User: What chemical problem does this site pose for an antibody? The target is a HicB family antitoxin of a type II toxin-antitoxin system, from an unclassified Boseongicola, possibly just one domain of it.

Target: MPDSFGYPAEITLDEDGRHVVTIPDFGWGATDGATLAEALAEARDLLRELIAGAMREARSLPDPSAPSGQQVLVVPPVQIALKAAFYEAFAGQACRGAASLASSASLRAKCGPC

Starting Fv: VH: QVQLKESGPGLVAPSQSLSITCTVSGFSLNSDGVNWVRQPPGKGLEWLGMIFKGGGTFYNSALKSRLSISKDNSKSQVFLKMNSLHTDDTARYYCARQLNGFRLYWGQGTTLTVSS VL: DIQMTQSPASLSASVGETVTITCRASGNIKGGLAWYQQKQGKSPQLLVYYSDILEDGVPSRFSGSGSGTQYSLKINSLQPEDFGSYYCQHGYYLTSTFGGGTKLEIK

Modelled complex:
């Protein structure tokens, strides 16, 4: 089963009742919304940006924590989740002797170099 | 080209209120947040607060009761207001653009002196 | 809630030396830390973000490292233009805190 790349998010109200969202496993990044529904939509986009940024910088993605307290699990758009799954599999495959597998060139072609 | 320019009163009496305007260009306040930071003469940087693209605000907890940050997206302006000024509030005040990855890009700052 | 302890508060060094400045967070900030340089009379300038990524245009003699609660900025082969003040900043949660600063002076 592919990893969905879901991460727990913290949602905090500011003094005007706006919902501000952080994704602590990434160590930075925040966004907001006027309603909870809008804040969660912005959180999906924030997570997309954090994952894309990590991959652009050739960094490991953080391991997702389990949600705790009032944290909410946020799942990124499917396109970035697929790219992230490929990104992690490619890094592992390249290290473990891809030259010995007959289908390795085919896998590289389908996945692309980055 | 991205620029942030702070403008304020320069000199204010104790117990009065401060209002500083940050005028931005080269980016949209609908896309990026803005932070406020101050630096007393000869001292370090002190984070005051921030406003997000959607208008959400958070403040330094020690100063929260005296601070208000607001913005007008159509004028490309962010406003810092601070009440009940003390002489200890004398500082250079900066606004800074926040990009993803928590990268701050700073204006020149404007000096506030709180004195009789 | 997260406090940043930056050390040393001041440091004297000669051109050509290598120096290290550290910041300790009171809780795990998971790499959500930036380093800024501030020259006398100027605004702070970003050097390093996400603990170890060099901002474009920053000389490679600067490097950041660390994880969890413990972070460092290293400056190899100091140049005359490197003297000034340095600050770490966490941006992990909704609030942010700067370290107390390090004044790097020419010996």
């Amino acid at each position: 089963m592919p990893d969905s790349f879901g991460y727990p998010a913290e949602i905090t109200l500011d003094e005007d009742g706006r919902h501000v969202v952080t994704i602590p496993d990434f160590g930075w990044g925040a966004t907001d919304g006027a309603t909870l529904a809008e804040a969660l939509a912005e959180a999906r986009d924030l997570l997309r940006e954090l994952i894309a940024g990590a991959m652009r910088e050739a960094r490991s993605l953080p391991d997702p924590s389990a949600p705790s307290g009032q944290q909410v699990l946020v799942v990124p758009p499917v396109q970035i989740a697929l790219k992230a799954a490929f990104y992690e599999a490619f890094a592992g495959q390249a290290c473990r002797g891809a030259a010995s597998l007959a289908s390795s060139a085919s896998l590289r072609a389908k996945c692309g170099p980055c | 080209q991205v620029q942030l320019k702070e403008s304020g009163p320069g000199l204010v009496a104790p117990s009065q209120s401060l209002s500083i305007t940050c005028t931005v260009s080269g980016f949209s306040l609908n896309s990026d947040g803005v932070n406020w930071v101050r630096q007393p003469p000869g001292k370090g940087l002190e984070w005051l607060g921030m406003i997000f693209k959607g208008g959400g605000t958070f403040y330094n907890s020690a100063l929260k009761s005296r601070l208000s940050i607001s913005k007008d997206n159509s004028k490309s302006q962010v406003f810092l207001k601070m009440n009940s000024l003390h002489t200890d509030d004398t500082a250079r005040y900066y606004c800074a653009r926040q990009l993803n990855g928590f990268r701050l890009y700073w204006g020149q700052g404007t000096t506030l002196t709180v004195s009789s | 809630d997260i406090q940043m302890t930056q050390s040393p508060a001041s440091l004297s060094a000669s051109v050509g030396e290598t120096v290290t400045i550290t910041c300790r967070a009171s809780g795990n900030i998971k790499g959500g830390l930036a380093w800024y340089q501030q020259k006398q009379g100027k605004s702070p300038q970003l050097l390093v973000y996400y603990s170890d990524i060099l901002e474009d245009g920053v000389p490679s003699r600067f490097s950041g490292s660390g994880s969890g609660t413990q972070y460092s900025l290293k400056i190899n082969s100091l140049q005359p233009e490197d003297f000034g003040s340095y600050y770490c900043q966490h941006g992990y949660y909704l609030t942010s805190t700067f370290g107390g600063g390090t004044k790097l002076e020419i010996k």

Advisor: The surface mixes charged and nonpolar groups, so a binder must cover greasy patches without stranding charges. It offers acidic D14, D32, E38 and E42, basic R56 and R59, and hydrophobic V20 and W28. Binder residues carry HC or LC, for heavy or light chain, while unprefixed residues are the target's. Numbering is sequential along each chain. All structures and outcomes here are computed, and no effect on binding has been tested experimentally.

User: What happens with HC F52G plus LC Y92W?

Advisor: The pair is inferior by the score to the parent, the best design so far. HC F52 lies against V20, A30, T31 and D32, while LC Y92 touches P24 and G27 and hydrogen-bonds to the P24 backbone. The variant has no reliable placement. Losing either the ring or the hydroxyl could be responsible.

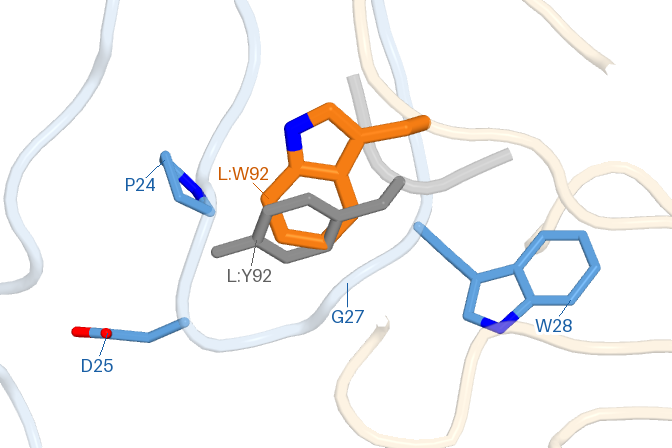
LC Y92W near P24, D25, G27 and W28, with the old side chain gray, the new one orange and target residues blue. In every panel, a dashed line is a polar contact in that particular model; the text counts only contacts that most of the models share.

User: And HC G55Q?

Advisor: By the score it is inferior. HC G55 bonds to D32 through its backbone, and with glutamine the model cannot settle on a binding mode. This stretch of CDR-H2 may need glycine's small size or flexibility.

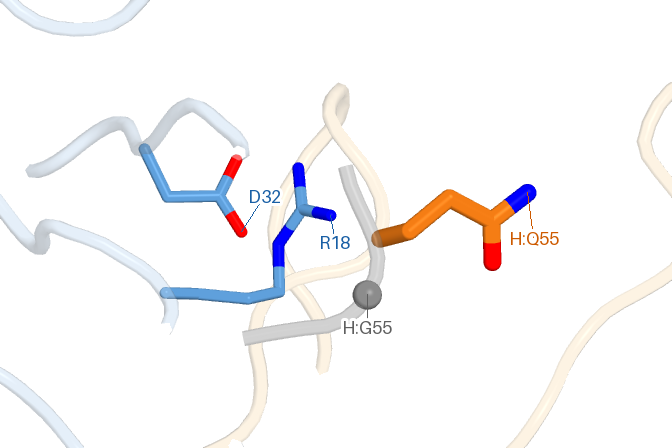
HC G55Q beside R18 and D32.

User: How about HC G54N and T57N with LC G91P and Y92D?

Advisor: This step is about level with the parent, which stays. HC N54 trades a backbone bond to D32 for a hydrogen bond to T31, and the HC 57 backbone switches from D14 to R18. LC P91 only grazes W28, and LC D92 loses the tyrosine's contacts. Gains and losses may cancel.

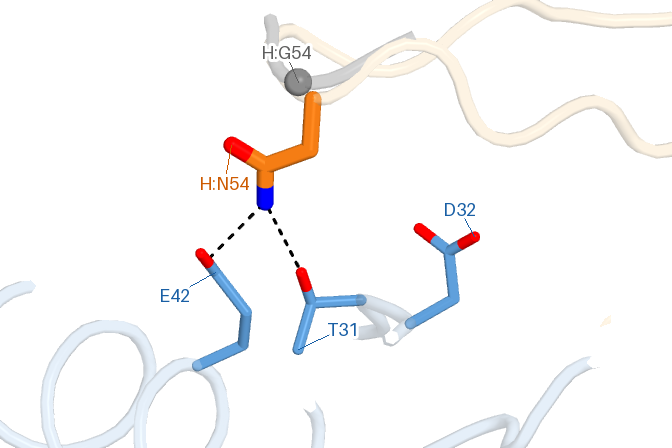
HC G54N near T31, D32 and E42, with the old binder laid onto the new pose.

User: What do HC N100D and G101F do?

Advisor: Together they are superior by the score and become the parent. These CDR-H3 positions previously made little contact. Now HC D100 touches W28 and forms a salt bridge with R56, while HC F101 rests against W28, G53 and E57. Charge pairing and aromatic burial are both plausible gains, though this step cannot separate them.

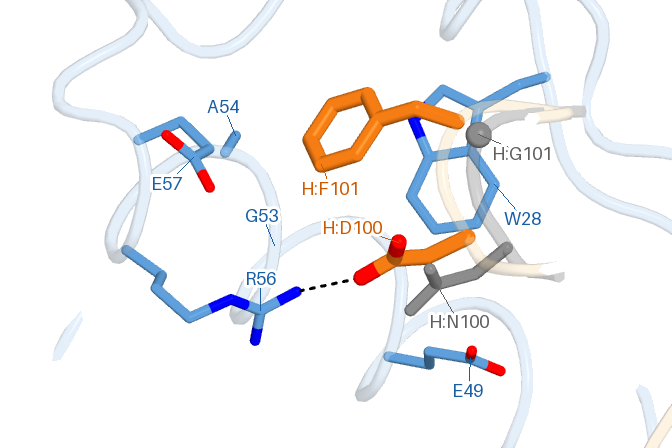
HC G101F and N100D among W28, G53, R56 and E57.

User: What about HC F101V?

Advisor: It is far inferior by the score. The ring's contacts with W28, G53 and E57 give way to an uncertain pose. Valine is hydrophobic too, but probably too short to span that patch.

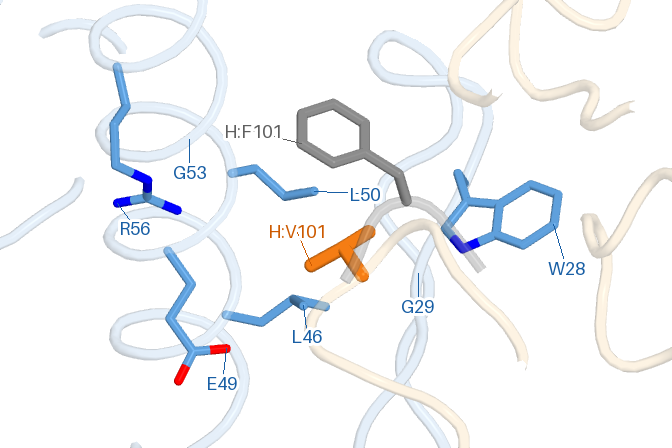
HC F101V near W28, G53 and R56.

User: And LC D52S, in CDR-L2?

Advisor: The score rates it far inferior. LC D52 forms a salt bridge with R59, which serine merely brushes. A short, neutral hydroxyl seems a poor replacement for the carboxylate.

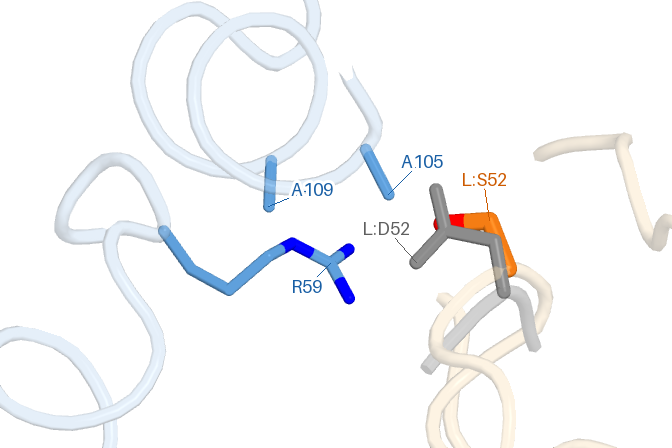
LC D52S beside R59.

User: What about LC D52I?

Advisor: This swap is also far inferior by the score. Isoleucine cannot form the R59 salt bridge, and the complex is no longer modeled with confidence. With both a polar and a nonpolar replacement faring badly, the negative charge is likely what matters.

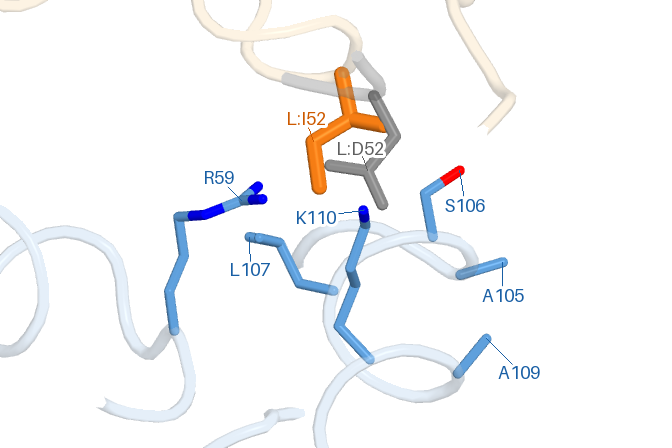
LC D52I near R59, A105 and A109.

User: How does HC G54R fare?

Advisor: It comes out superior by the score and is carried forward. In the parent, HC G54 offers a backbone bond to R18. Arginine keeps that, adds one to D32, lies along D32, G33 and E38, and forms salt bridges with E38 and E42. HC K53 also pairs with E42. A long, positive side chain appears well suited to this acidic helix face.

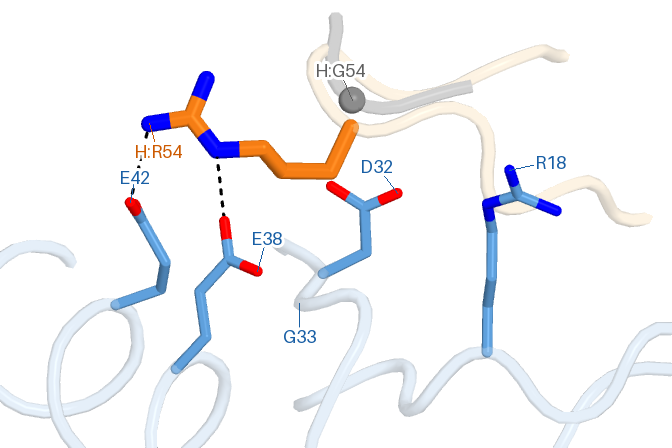
HC G54R with R18, D32, G33, E38 and E42.

User: What if HC F101G restores the original glycine?

Advisor: The reversion is far inferior by the score. Contact with W28, G53 and E57 shrinks to a light touch on W28, G29 and A30. HC D100 also loses its R56 salt bridge, so the ring may help position its neighbor as well as cover the target.

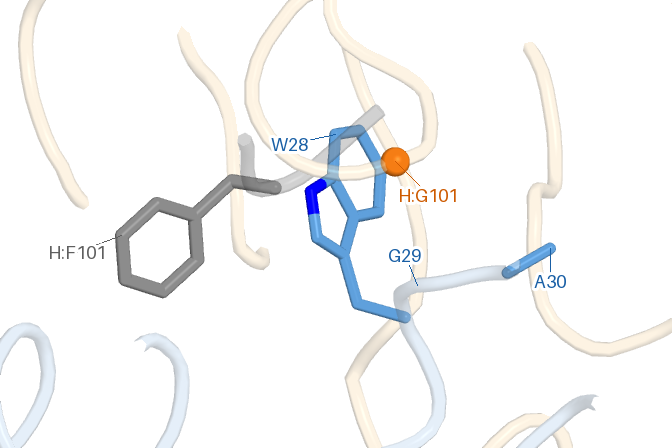
HC F101G near W28, G29 and A30, with the old binder laid onto the new pose.

User: What about HC F58M with LC D52W, I53W and Y93V?

Advisor: By the score, that set is far inferior. HC M58 loses the contacts with T12 and V20, and LC V93 loses a hydrogen bond to E10. LC W53 extends the isoleucine's contacts to G53 and A54, but LC W52 only leans on R59. The missing salt bridge fits the earlier results, although any of these swaps could contribute.

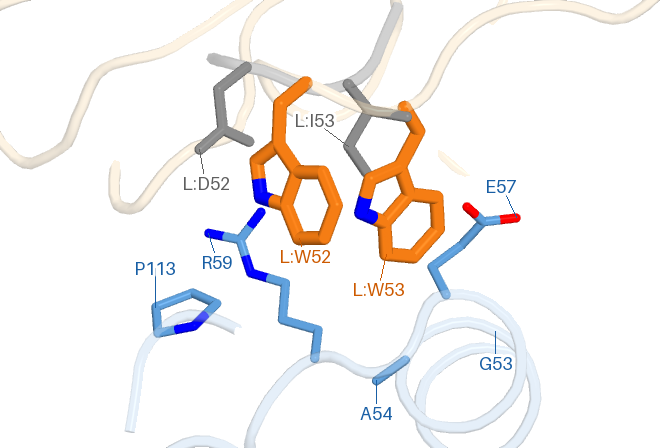
LC I53W and D52W near G53, A54, E57 and R59.

User: And HC F52L with LC S51A, I53L and Y93N?

Advisor: This combination is superior by the score and becomes the parent. HC L52 touches A30 and T31, where phenylalanine touched V20, A30 and D32. LC N93 hydrogen-bonds to T22, where tyrosine bonded to E10. LC L53 stays against E57 and R59, and LC 51 remains out of contact. HC R54 and G55 lose backbone bonds to D32, so the contacts do not clearly explain the gain, and no single swap earns the credit.

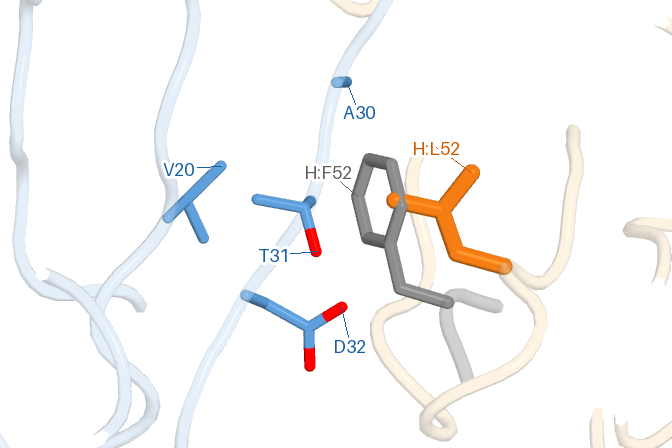
HC F52L beside V20, A30, T31 and D32.

User: What do HC G56A and LC G91T do together?

Advisor: They are far inferior by the score. HC A56 keeps the backbone bond to D32 and adds contact with R18 and D32. LC T91, like glycine, just skims G27 and W28. Elsewhere, HC D100 loses both W28 and its R56 salt bridge, which may be part of the cost.

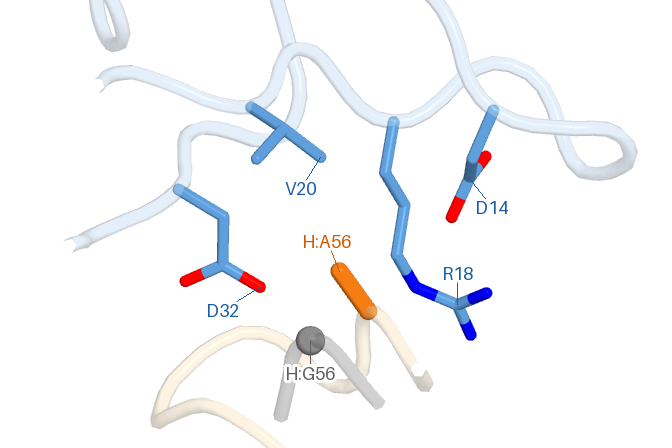
HC G56A near D14, R18, V20 and D32.

User: And LC G91T alone?

Advisor: It is inferior by the score. This CDR-L3 threonine scarcely reaches W28, and the binder shifts on the target. HC R54 loses its backbone bond to R18, and HC D100 lets go of W28 and R56. New contacts from HC F58 and F101 apparently do not compensate.

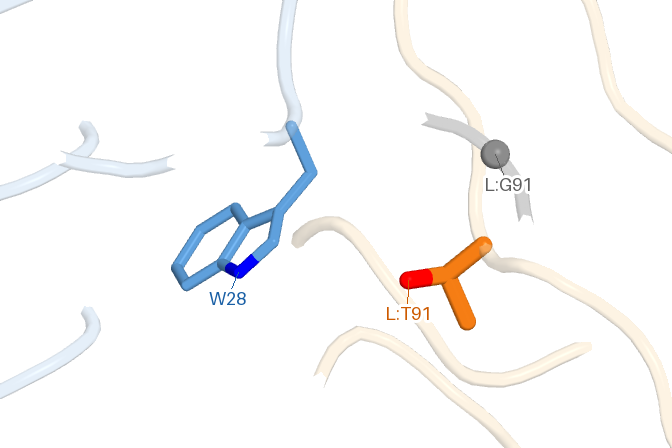
LC G91T beside W28.

User: And HC G56A alone?

Advisor: The score finds it far inferior. Again alanine keeps the D32 backbone bond and adds contact with R18 and D32, while HC R54 stops lying against E42. These contacts do not explain so large a drop. The methyl may crowd the site, or the loop may need a backbone shape that favors glycine.

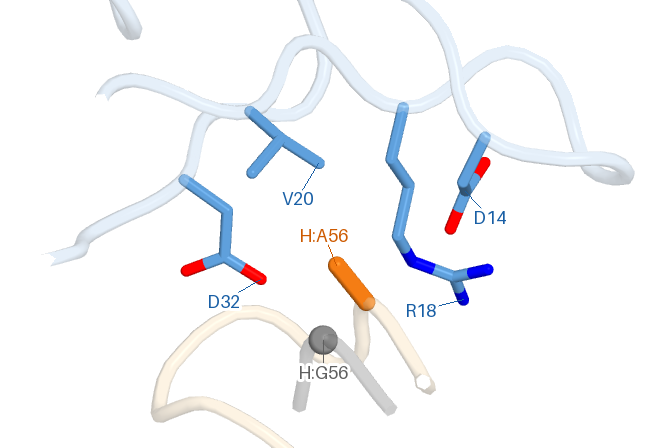
HC G56A with D14, R18, V20 and D32.

User: What about HC F58V with LC G91T?

Advisor: The pair is superior by the score, and both swaps are kept. HC V58 retains the contact with V20, and LC T91 now hydrogen-bonds to the G27 backbone. HC L52 gains V20 and D32, though LC L94 loses V20 and T22. Since the threonine alone was inferior, the smaller HC 58 side chain may let it reach its partner. Valine is not tried alone.

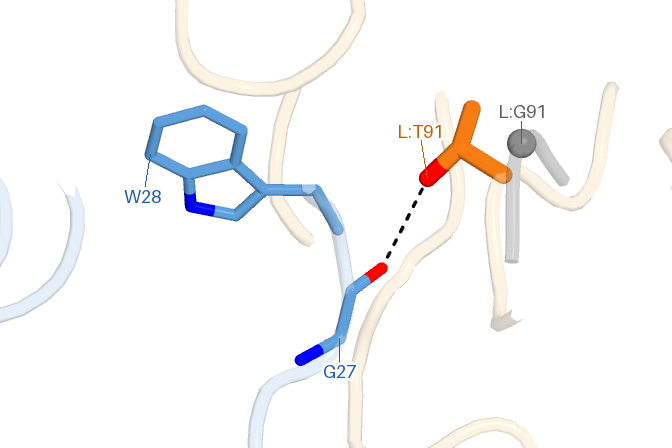
LC G91T beside G27 and W28.

User: How do HC L52D and LC G32H fare?

Advisor: They leave the design far inferior by the score, with no dependable pose. HC L52 covers V20, A30, T31 and D32, so aspartate would put a charge on a partly nonpolar patch beside another acid. LC G32 lightly touches G27, where histidine might not fit. Either could be responsible.

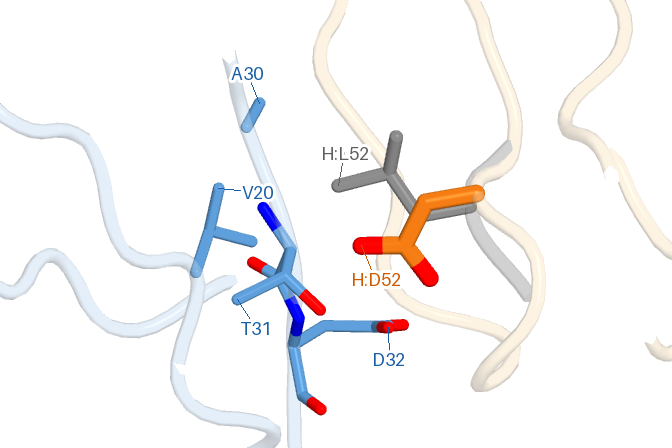
HC L52D near V20, A30, T31 and D32, with the variant laid onto the earlier design's pose.

User: And HC G56A with HC F101G?

Advisor: This step is inferior by the score, so the parent stays. HC A56 again touches R18 and D32 and keeps its backbone bond, while HC G101 gives up W28, G53 and E57 for a faint contact with G29. Each swap alone caused a large drop in an earlier parent, so their costs do not appear simply to add.

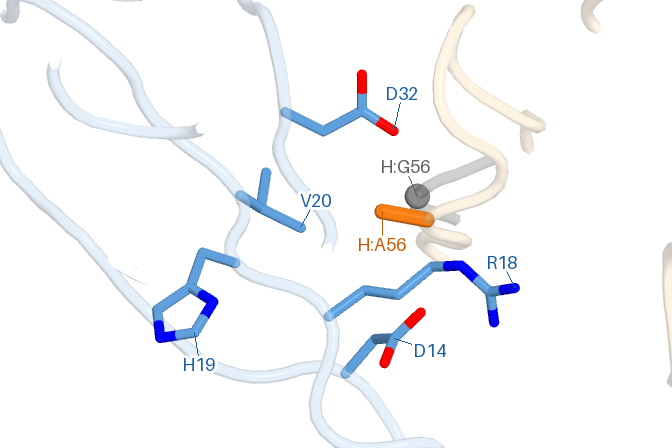
HC G56A among D14, R18, H19, V20 and D32.

User: Which design is best overall?

Advisor: The one from the HC F58V and LC G91T step, which is far superior to the start by the score and has a confidently predicted interface. It carries HC F52L, G54R, F58V, N100D and G101F, with LC S51A, I53L, G91T and Y93N.

Final Fv: VH: QVQLKESGPGLVAPSQSLSITCTVSGFSLNSDGVNWVRQPPGKGLEWLGMILKRGGTVYNSALKSRLSISKDNSKSQVFLKMNSLHTDDTARYYCARQLDFFRLYWGQGTTLTVSS VL: DIQMTQSPASLSASVGETVTITCRASGNIKGGLAWYQQKQGKSPQLLVYYADLLEDGVPSRFSGSGSGTQYSLKINSLQPEDFGSYYCQHTYNLTSTFGGGTKLEIK

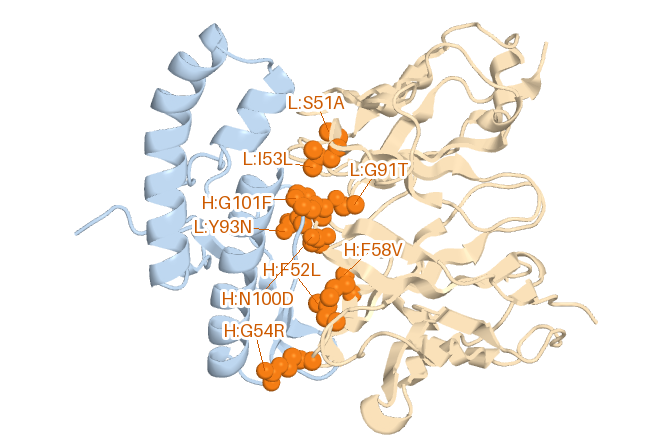
The whole final complex, with the target pale blue, the binder pale orange and side chains that differ from the start as orange spheres.

User: So what does this target want from a binder?

Advisor: The predictions favor matched charges around an aromatic contact. The clearest evidence supports arginine at HC 54 for E38 and E42, aspartate at LC 52 for R59, and phenylalanine at HC 101 against W28, G53 and E57. They also favor glycines at HC 55 and 56, where the backbone bonds to D32.

Other preferences rest on combined swaps: aspartate at HC 100 for R56, modest hydrophobic side chains at HC 52 and 58 over V20, and asparagine at LC 93 for T22. Threonine at LC 91 is favored only alongside HC V58, and LC Y92 supplies a bond to the P24 backbone.

The predictions argue against shrinking HC 101, removing the charge at LC 52, or adding side chains at HC 55 and 56, even when that creates more contact.